# Nanobody mutations at the interface with an MmcQ/YjbR family protein

The target is a putative DNA-binding protein of the MmcQ/YjbR family, from Lactobacillaceae.

Target sequence: MHRQELIDLVKLTTHSFEDYPFNTAHRQDKIIWTVMRRVTNQKIIALIFEKNDALMIDLKLTPDHGEIMRQRQGVYPGYHMNKTHWNNIIVNDTDLSKTELINMIKESDRLTS

Starting nanobody, numbered sequentially rather than by an antibody scheme: DVQLVESGGGLVQPGGSLRLSCAYSGSINSDSIVDWYRQAPGKERELVAGIEYDPIKYADSTNYADSVKGRFTISRDSAKNTVYLQMNSLKPEDTAVYYCNAPVADDDNAGEYWGQGTQVTVSS

The two are predicted to dock like this:
């Protein structure tokens, strides 16, 4: 799955838009952060980025669900977000099904409503 | 409210050492990216060193500009909400205003924050 396909998947699953709040002229960081925000309240549903040539997404889950999911390959505590609720998925190096990923996106949307 | 406050700058002789501190508050936590930048007179602001939590390694990862590698060390003390830049073997070309920077994301916000800067002058 490529970056744009992941962005489009979040948009198809939620009512969200892309935001790029970290790409200022003073920043020489090579990481481009796509912040997916809900249209209705502008809360963050997902954080999409590439690091070390790996495509990653941060999603909000309940703490208990996050603990279970972090036992799956390619699922780690949230990157750049609080670790109680947020989880990092290495999209192209996980044993998660596409259906499982969609369900996690839906949960993040619900928890940020 | 997110705040970054630099301290520890000053005047030092070539070959000397300084330790800069970047105290942070608000949504910045032990997982945040915190970078040190510097800007010399008449030059563009440049990255010096960065620290970030690597979720794959469950540990902090650091990076350095080539010009400071081996001389500067970035570290984090999460108990004190502070990132340090240890600067050894200082050279006149290290003279600059040093800024800490953090991109911040939380449930409601995403933004980029800068401290006000601390002057480092290396002069004989």
């Amino acid at each position: 799955m490529h970056r744009q396909e992941l962005i489009d998947l979040v948009k198809l699953t939620t009512h969200s838009f892309e935001d790029y709040p970290f790409n200022t002229a003073h920043r020489q960081d090579k990481i481009i952060w796509t912040v997916m925000r809900r249209v209705t309240n502008q809360k963050i549903i997902a954080l999409i980025f590439e690091k070390n040539d790996a495509l990653m997404i941060d999603l909000k889950l309940t703490p208990d669900h996050g603990e279970i999911m972090r036992q799956r390959q390619g699922v780690y505590p949230g990157y750049h977000m609080n670790k109680t609720h947020w989880n990092n998925i290495i999209v192209n190096d996980t044993d998660l099904s596409k259906t499982e990923l969609i369900n996690m996106i839906k949960e993040s949307d619900r928890l940020t409503s | 409210d997110v705040q970054l406050v630099e301290s520890g700058g000053g005047l030092v002789q070539p070959g000397g050492s300084l330790r800069l501190s970047c105290a942070y508050s608000g949504s910045i936590n032990s997982d945040s990216i915190v970078d040190w930048y510097r800007q010399a007179p008449g030059k563009e602001r440049e990255l010096v060193a960065g620290i970030e939590y690597d979720p794959i390694k469950y540990a902090d990862s650091t990076n350095y500009a080539d010009s400071v590698k081996g001389r500067f060390t970035i570290s984090r003390d999460s108990a004190k909400n502070t990132v340090y830049l240890q600067m050894n073997s200082l050279k006149p070309e290290d003279t600059a205003v040093y800024y800490c920077n953090a991109p911040v994301a939380d449930d409601d916000n995403a933004g980029e924050y800068w401290g006000q800067g601390t002057q480092v002058t290396v002069s004989s």

None of these binders has been made or assayed, and all structures and binding effects are predictions.

## The three binding loops

The mutations I33D, V104T and A105F leave a binder predicted to be about as good as its parent, the best design so far, which is kept. In CDR3, Ala105 meets only the target's Met81, whereas Phe105 also reaches Phe22, Trp33, Leu47 and His80. In CDR1, Asp33 trades isoleucine's contact with target Trp33 for a hydrogen bond to His80, while Thr104 stays peripheral. Binder Pro103 loses its hold on His80, so gains and losses may cancel.

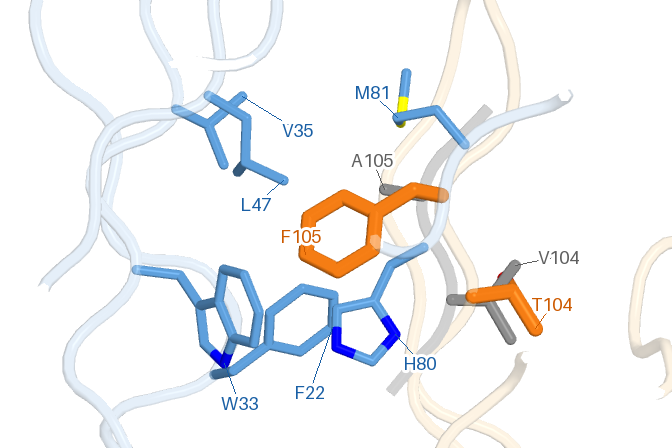
A105F and V104T near target Phe22, Trp33, His80 and Met81, with old side chains gray, new ones orange and target residues blue. Dashes in these pictures mark polar contacts in a single prediction; only those that persist from model to model count as bonds in the text.

Modeling suggests that with Y53H and Y58Q the binder roughly retains its affinity, and the parent stands. In CDR2, Tyr53 rests against the target's Lys83, whereas His53 forms a backbone hydrogen bond with Tyr79. Gln58 gives up tyrosine's contact with target Pro77. New contacts from binder Pro55 and Ile56 to target Met56 may compensate.

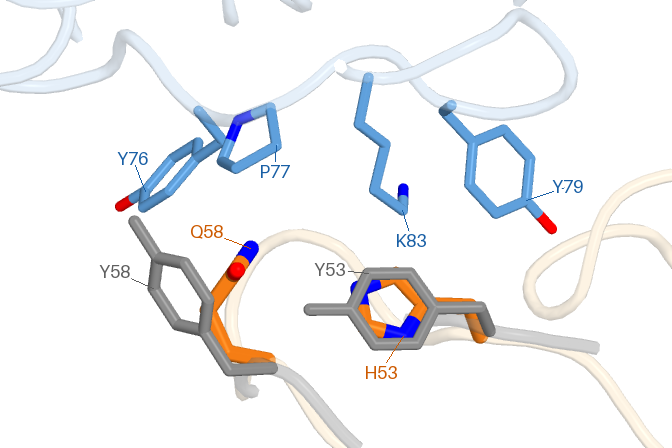
Y53H and Y58Q beside target Tyr76, Pro77, Tyr79 and Lys83.

With P55L, Y58L and P103I, the binder is expected to bind much as before, so none is adopted. Leu55 keeps proline's contact with the target's Tyr79 and adds Asn88, but Leu58 lets go of Pro77. Ile103 retains Phe22 while losing Arg27 and His80. The contacts do not explain why these losses cost so little.

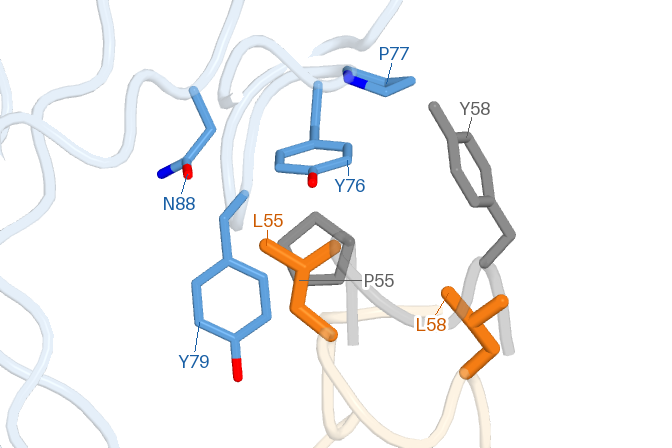
P55L and Y58L near target Tyr76, Pro77, Tyr79 and Asn88.

## CDR3 and the surface around target Met81

A105Y and D107Y yield a binder predicted to grip less firmly than the parent, and both are discarded. The variant cannot be placed reliably on the target. In the parent, Asp107 forms a salt bridge with target Lys60, a hydrogen bond with Trp86 and a backbone pairing with Ile44. Tyrosine cannot supply that charge, although the added bulk at 105 could also be responsible.

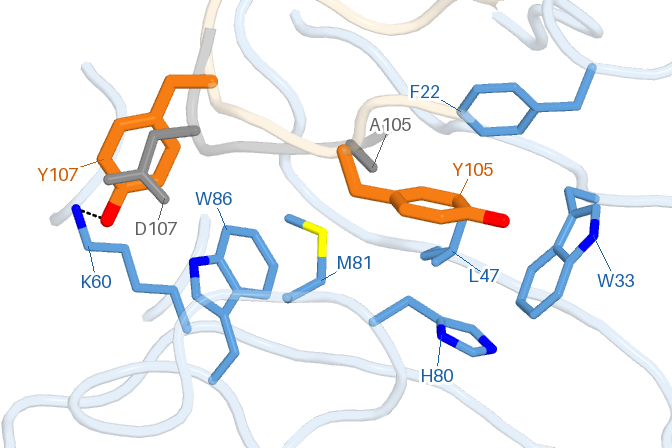
D107Y and A105Y with target residues including Lys60, Met81 and Trp86.

The combination of D31R, Y58L and A105Y reduces predicted binding and is also dropped. Again the binding geometry is uncertain. Arg31 puts a positive charge where aspartate pairs with the target's Lys83, which plausibly causes repulsion. Tyr105 is common to both unplaced variants, but neither isolates it.

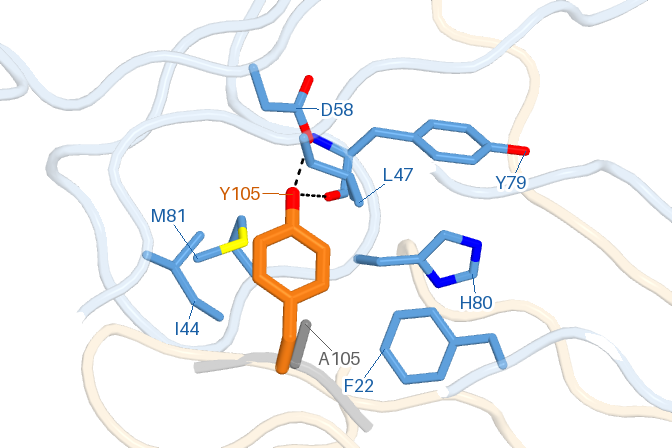
A105Y among target residues including Phe22, Leu47, His80 and Met81.

When D31N, A105V and D106T are introduced, computed affinity rises, and this variant becomes the parent. Val105 extends alanine's contact with target Met81 to Phe22, Ile44, Leu47 and His80, suggesting that a compact branched side chain suits this largely hydrophobic pocket. Asn31 exchanges the Lys83 salt bridge for hydrogen bonds to the backbone of target Gly78 and Met81. Thr106, like the aspartate before it, only grazes the target.

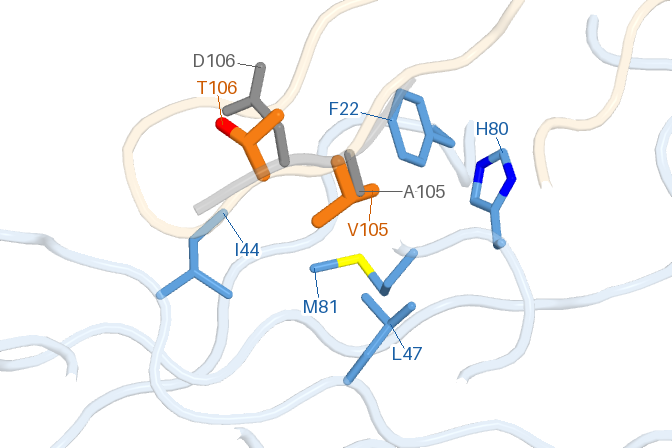
A105V and D106T beside target Phe22, Ile44, Leu47, His80 and Met81.

Y53W, P103M and D108T leave a stronger predicted binder, and all are carried forward. Met103 loses proline's backbone hydrogen bond to target His80 but lies against Phe22, Trp33 and His80, an aromatic cluster that should suit its flexible, nonpolar chain. Trp53 reaches target Lys83, whereas tyrosine in the parent only brushes Tyr79. Thr108 replaces a salt bridge to target Lys43 with simple packing. The individual contributions cannot be separated.

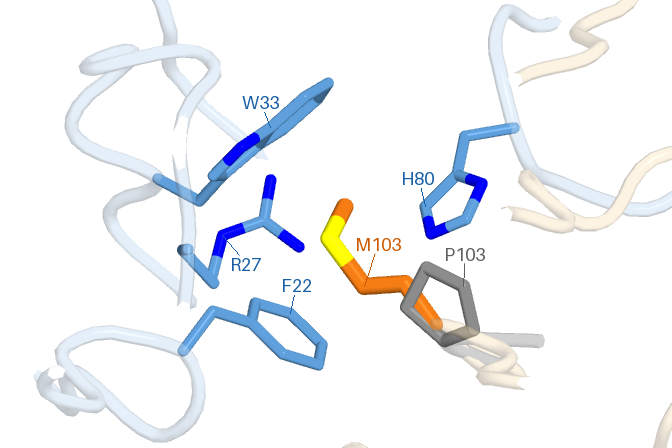
P103M near target Phe22, Arg27, Trp33 and His80.

Modeling suggests that the binder loses affinity upon I33N and V105Y, so the parent is retained. Asn33 keeps the target's His80 but loses isoleucine's contact with Trp33. Tyr105 keeps valine's partners and adds target Leu47, yet brings no net benefit. Lost hydrophobic cover at 33 or an awkwardly buried hydroxyl at 105 could be responsible.

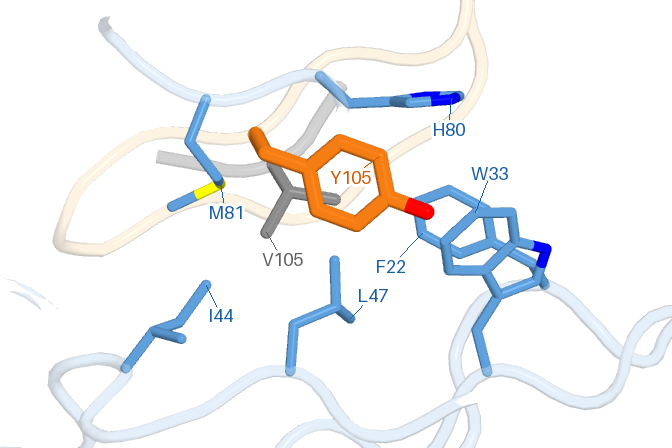
V105Y among target residues including Phe22, Leu47, His80 and Met81.

With I56S, V105F and A110S, the binder is predicted to bind less avidly, and the set is rejected. Ser56 loses isoleucine's contact with target Tyr76. Ser110 gains a hydrogen bond to target Arg37 but abandons the nonpolar patch of Pro21, Phe22 and Val35. Phe105 reaches target Trp33 as binder Met103 loses it, so the larger ring may merely displace a neighbor.

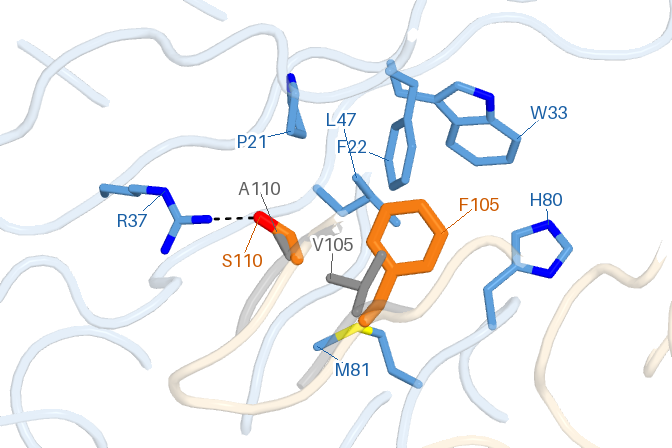
V105F and A110S near target Pro21, Phe22, Trp33, Arg37 and Met81.

I33S, M103L and E112P yield a weaker modeled grip and are not kept. Pro112 touches the target's Phe22 and Arg27 but cannot reproduce glutamate's salt bridge to Arg27. Leu103 keeps Phe22 and gains Arg27 while losing Trp33 and His80. Ser33 makes a backbone hydrogen bond with His80 but also leaves Trp33, so the aromatic cluster appears less well covered.

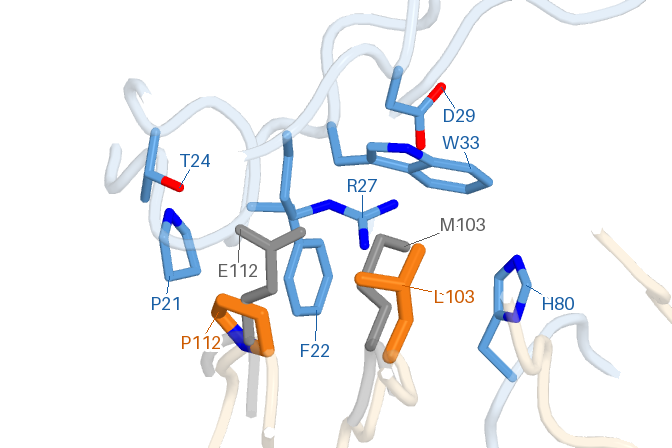
M103L and E112P beside target Phe22, Arg27, Trp33 and His80.

## CDR2 and target Tyr76 to Tyr79

The effect of S30A, P55L and Y58L is to lower predicted binding, and the parent remains. Neither residue at 30 engages the target. Leu55 keeps target Tyr79 and adds Asn88, but both leucines forfeit Pro77, and binder Ile56 slips off Tyr76. The same leucines were tolerated earlier, so their cost may depend on the surrounding sequence.

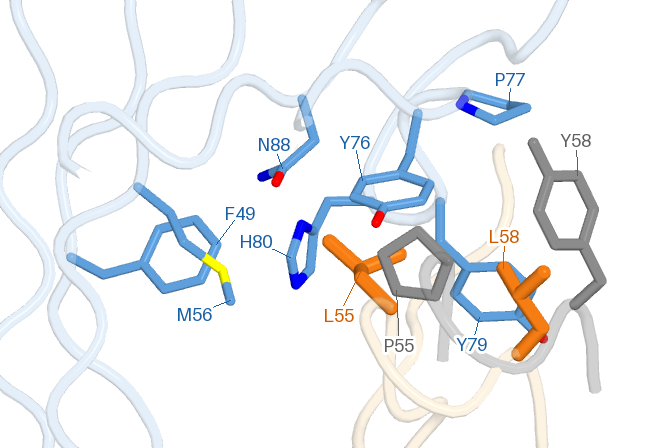
P55L and Y58L with target residues including Tyr76, Pro77, Tyr79 and Asn88.

When W53Y, P55F and G111L are introduced, computed affinity falls, and the variant is set aside. Phe55 adds target Tyr76 to proline's partners, and Leu111, like glycine, only skims Phe22. Returning to Tyr53 removes the contact with target Lys83, and binder Asn31 loses its hydrogen bond to that lysine. Weaker engagement of Lys83 is one plausible cause.

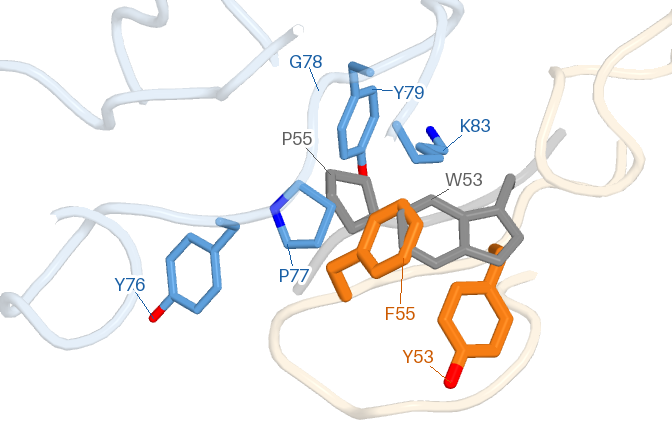
P55F and W53Y near target Tyr76, Pro77, Tyr79 and Lys83.

## CDR1 and the target's Arg27 loop

I33P and E112D leave a binder predicted to be stronger, which becomes the new parent. The shorter Asp112 preserves the salt bridge to target Arg27 and also nestles against that residue. Framework residues Tyr37 and Leu47 of the binder gain hydrogen bonds to target Gln28. Pro33 keeps His80 but loses Trp33, so that contact is evidently dispensable here, and proline may instead help by stiffening CDR1.

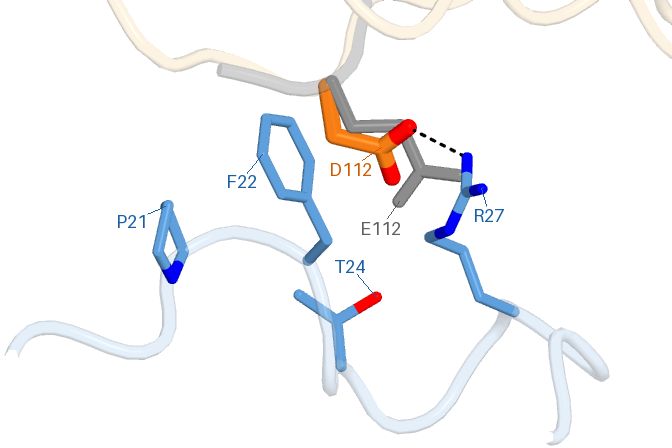
E112D beside target Pro21, Phe22, Thr24 and Arg27.

Modeling suggests little change in affinity upon D54I, N109L and D112E, and the parent is kept. Positions 54 and 109 remain marginal to the interface. Glu112 keeps the Arg27 salt bridge and reaches target His26, while the framework hydrogen bonds to Gln28 disappear. Either acidic residue seems workable at 112.

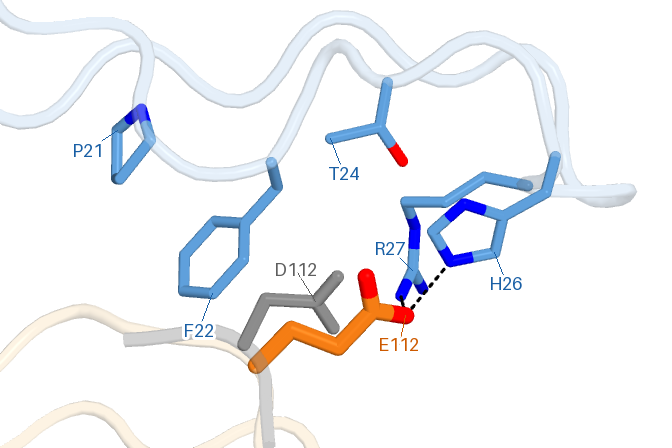
D112E near target Phe22, Thr24, His26 and Arg27.

With I28V, N29S and N109L, the binder is expected to bind more avidly, and all are adopted. Positions 28 and 29 make no lasting target contact before or after, and Leu109, like asparagine, only grazes target Ile44. Elsewhere, binder Tyr37, Trp53 and Met103 gain target His26, Pro77 and Arg27, respectively, while the Gln28 hydrogen bonds are lost. Direct contacts do not explain the gain, which may reflect loop shape.

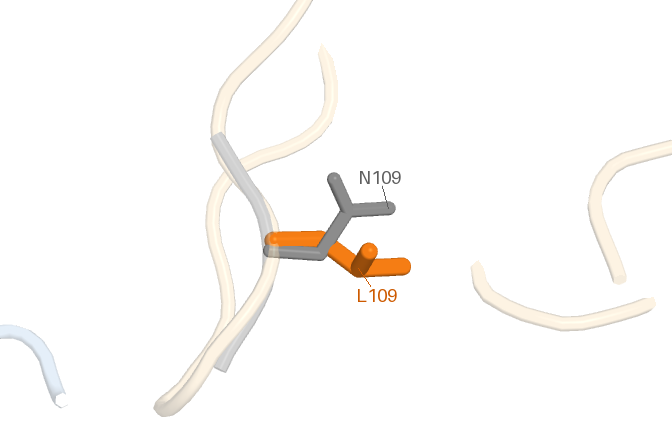
N109L, with no target residue close enough to be drawn.

N31L, P33S and Y58W yield a binder expected to grip less firmly, so the parent stands. Leu31 loses asparagine's contacts with target Met81 and Lys83, including the hydrogen bond that a hydrocarbon side chain cannot form. Ser33 largely withdraws from His80, and Trp58 simply preserves the Pro77 contact. The cost probably lies in CDR1.

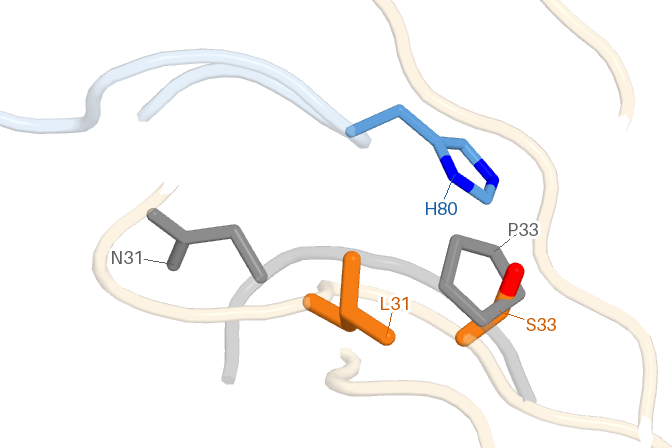
N31L and P33S near target His80, with the old binder laid onto the new pose.

The mutations S29Y, P33I and Y58D reduce modeled binding and are discarded. Tyr29 newly reaches the target's Met81 and Asn82, and Ile33 recovers Trp33. However, Asp58 loses Pro77, and binder Asn31 exchanges its Met81 contact and Lys83 hydrogen bond for a bond to the Gly78 backbone. The added bulk in CDR1 may disturb Asn31.

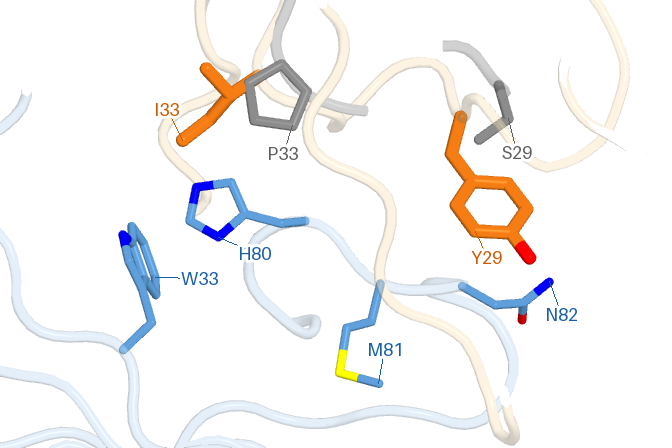
P33I and S29Y beside target Trp33, His80, Met81 and Asn82.

## The target's Lys51 and Lys60

When E52Y, V104G and D107K are introduced, predicted affinity falls sharply, and the variant is rejected. No reliable bound arrangement emerges. Tyr52 removes the charge that pairs with target Lys51, and Lys107 reverses the charge facing Lys60. Gly104 replaces a valine that hardly meets the target, but may loosen CDR3. Disrupted electrostatics is a likely explanation, though no mutation is isolated.

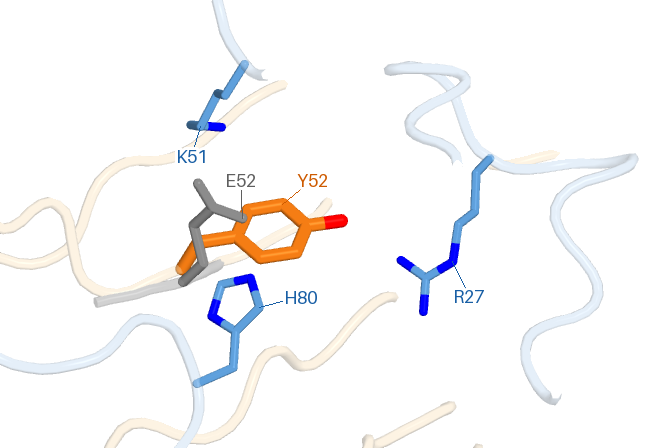
E52Y near target Arg27, Lys51 and His80, with the variant laid onto the earlier design's pose.

## What the target asks of a binder

The best design carries I28V, N29S, D31N, I33P, Y53W, P103M, A105V, D106T, D108T, N109L and E112D. It is predicted to bind far better than the starting nanobody, with a confidently modeled interface.

Best design: DVQLVESGGGLVQPGGSLRLSCAYSGSVSSNSPVDWYRQAPGKERELVAGIEWDPIKYADSTNYADSVKGRFTISRDSAKNTVYLQMNSLKPEDTAVYYCNAMVVTDTLAGDYWGQGTQVTVSS

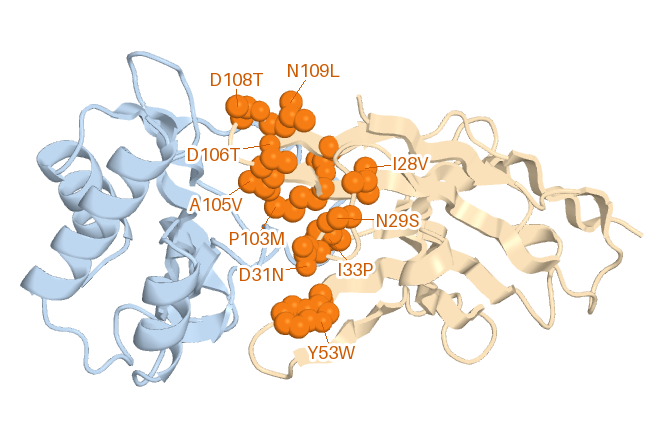
The whole final complex, with the target pale blue, the binder pale orange and side chains that differ from the start as orange spheres.

Because mutations arrive in groups, the preferences at single positions are inferences. The predictions favor a hydrophobic center ringed by acidic residues. Binder Met103 and Val105 cover the target's Phe22, Trp33, His80 and Met81, with the small Ala110 against Pro21, Phe22 and Val35. Around them, binder Asp107 pairs with Lys60, Glu52 with Lys51, and Asp35 and an acid at 112 with Arg27.

In CDR1, the predictions favor a neutral hydrogen-bonding side chain at 31 and proline at 33. In CDR2, they favor Trp53 against target Pro77 and Lys83, with Pro55, Ile56 and Tyr58 covering Tyr76, Pro77 and Tyr79.

They disfavor removing or reversing the charges at 52, 107 and 112, placing arginine or leucine at 31, and putting serine at 33, 56 or 110. Aromatic residues at 105 can touch more of the target, yet no variant carrying one is predicted to improve on its parent.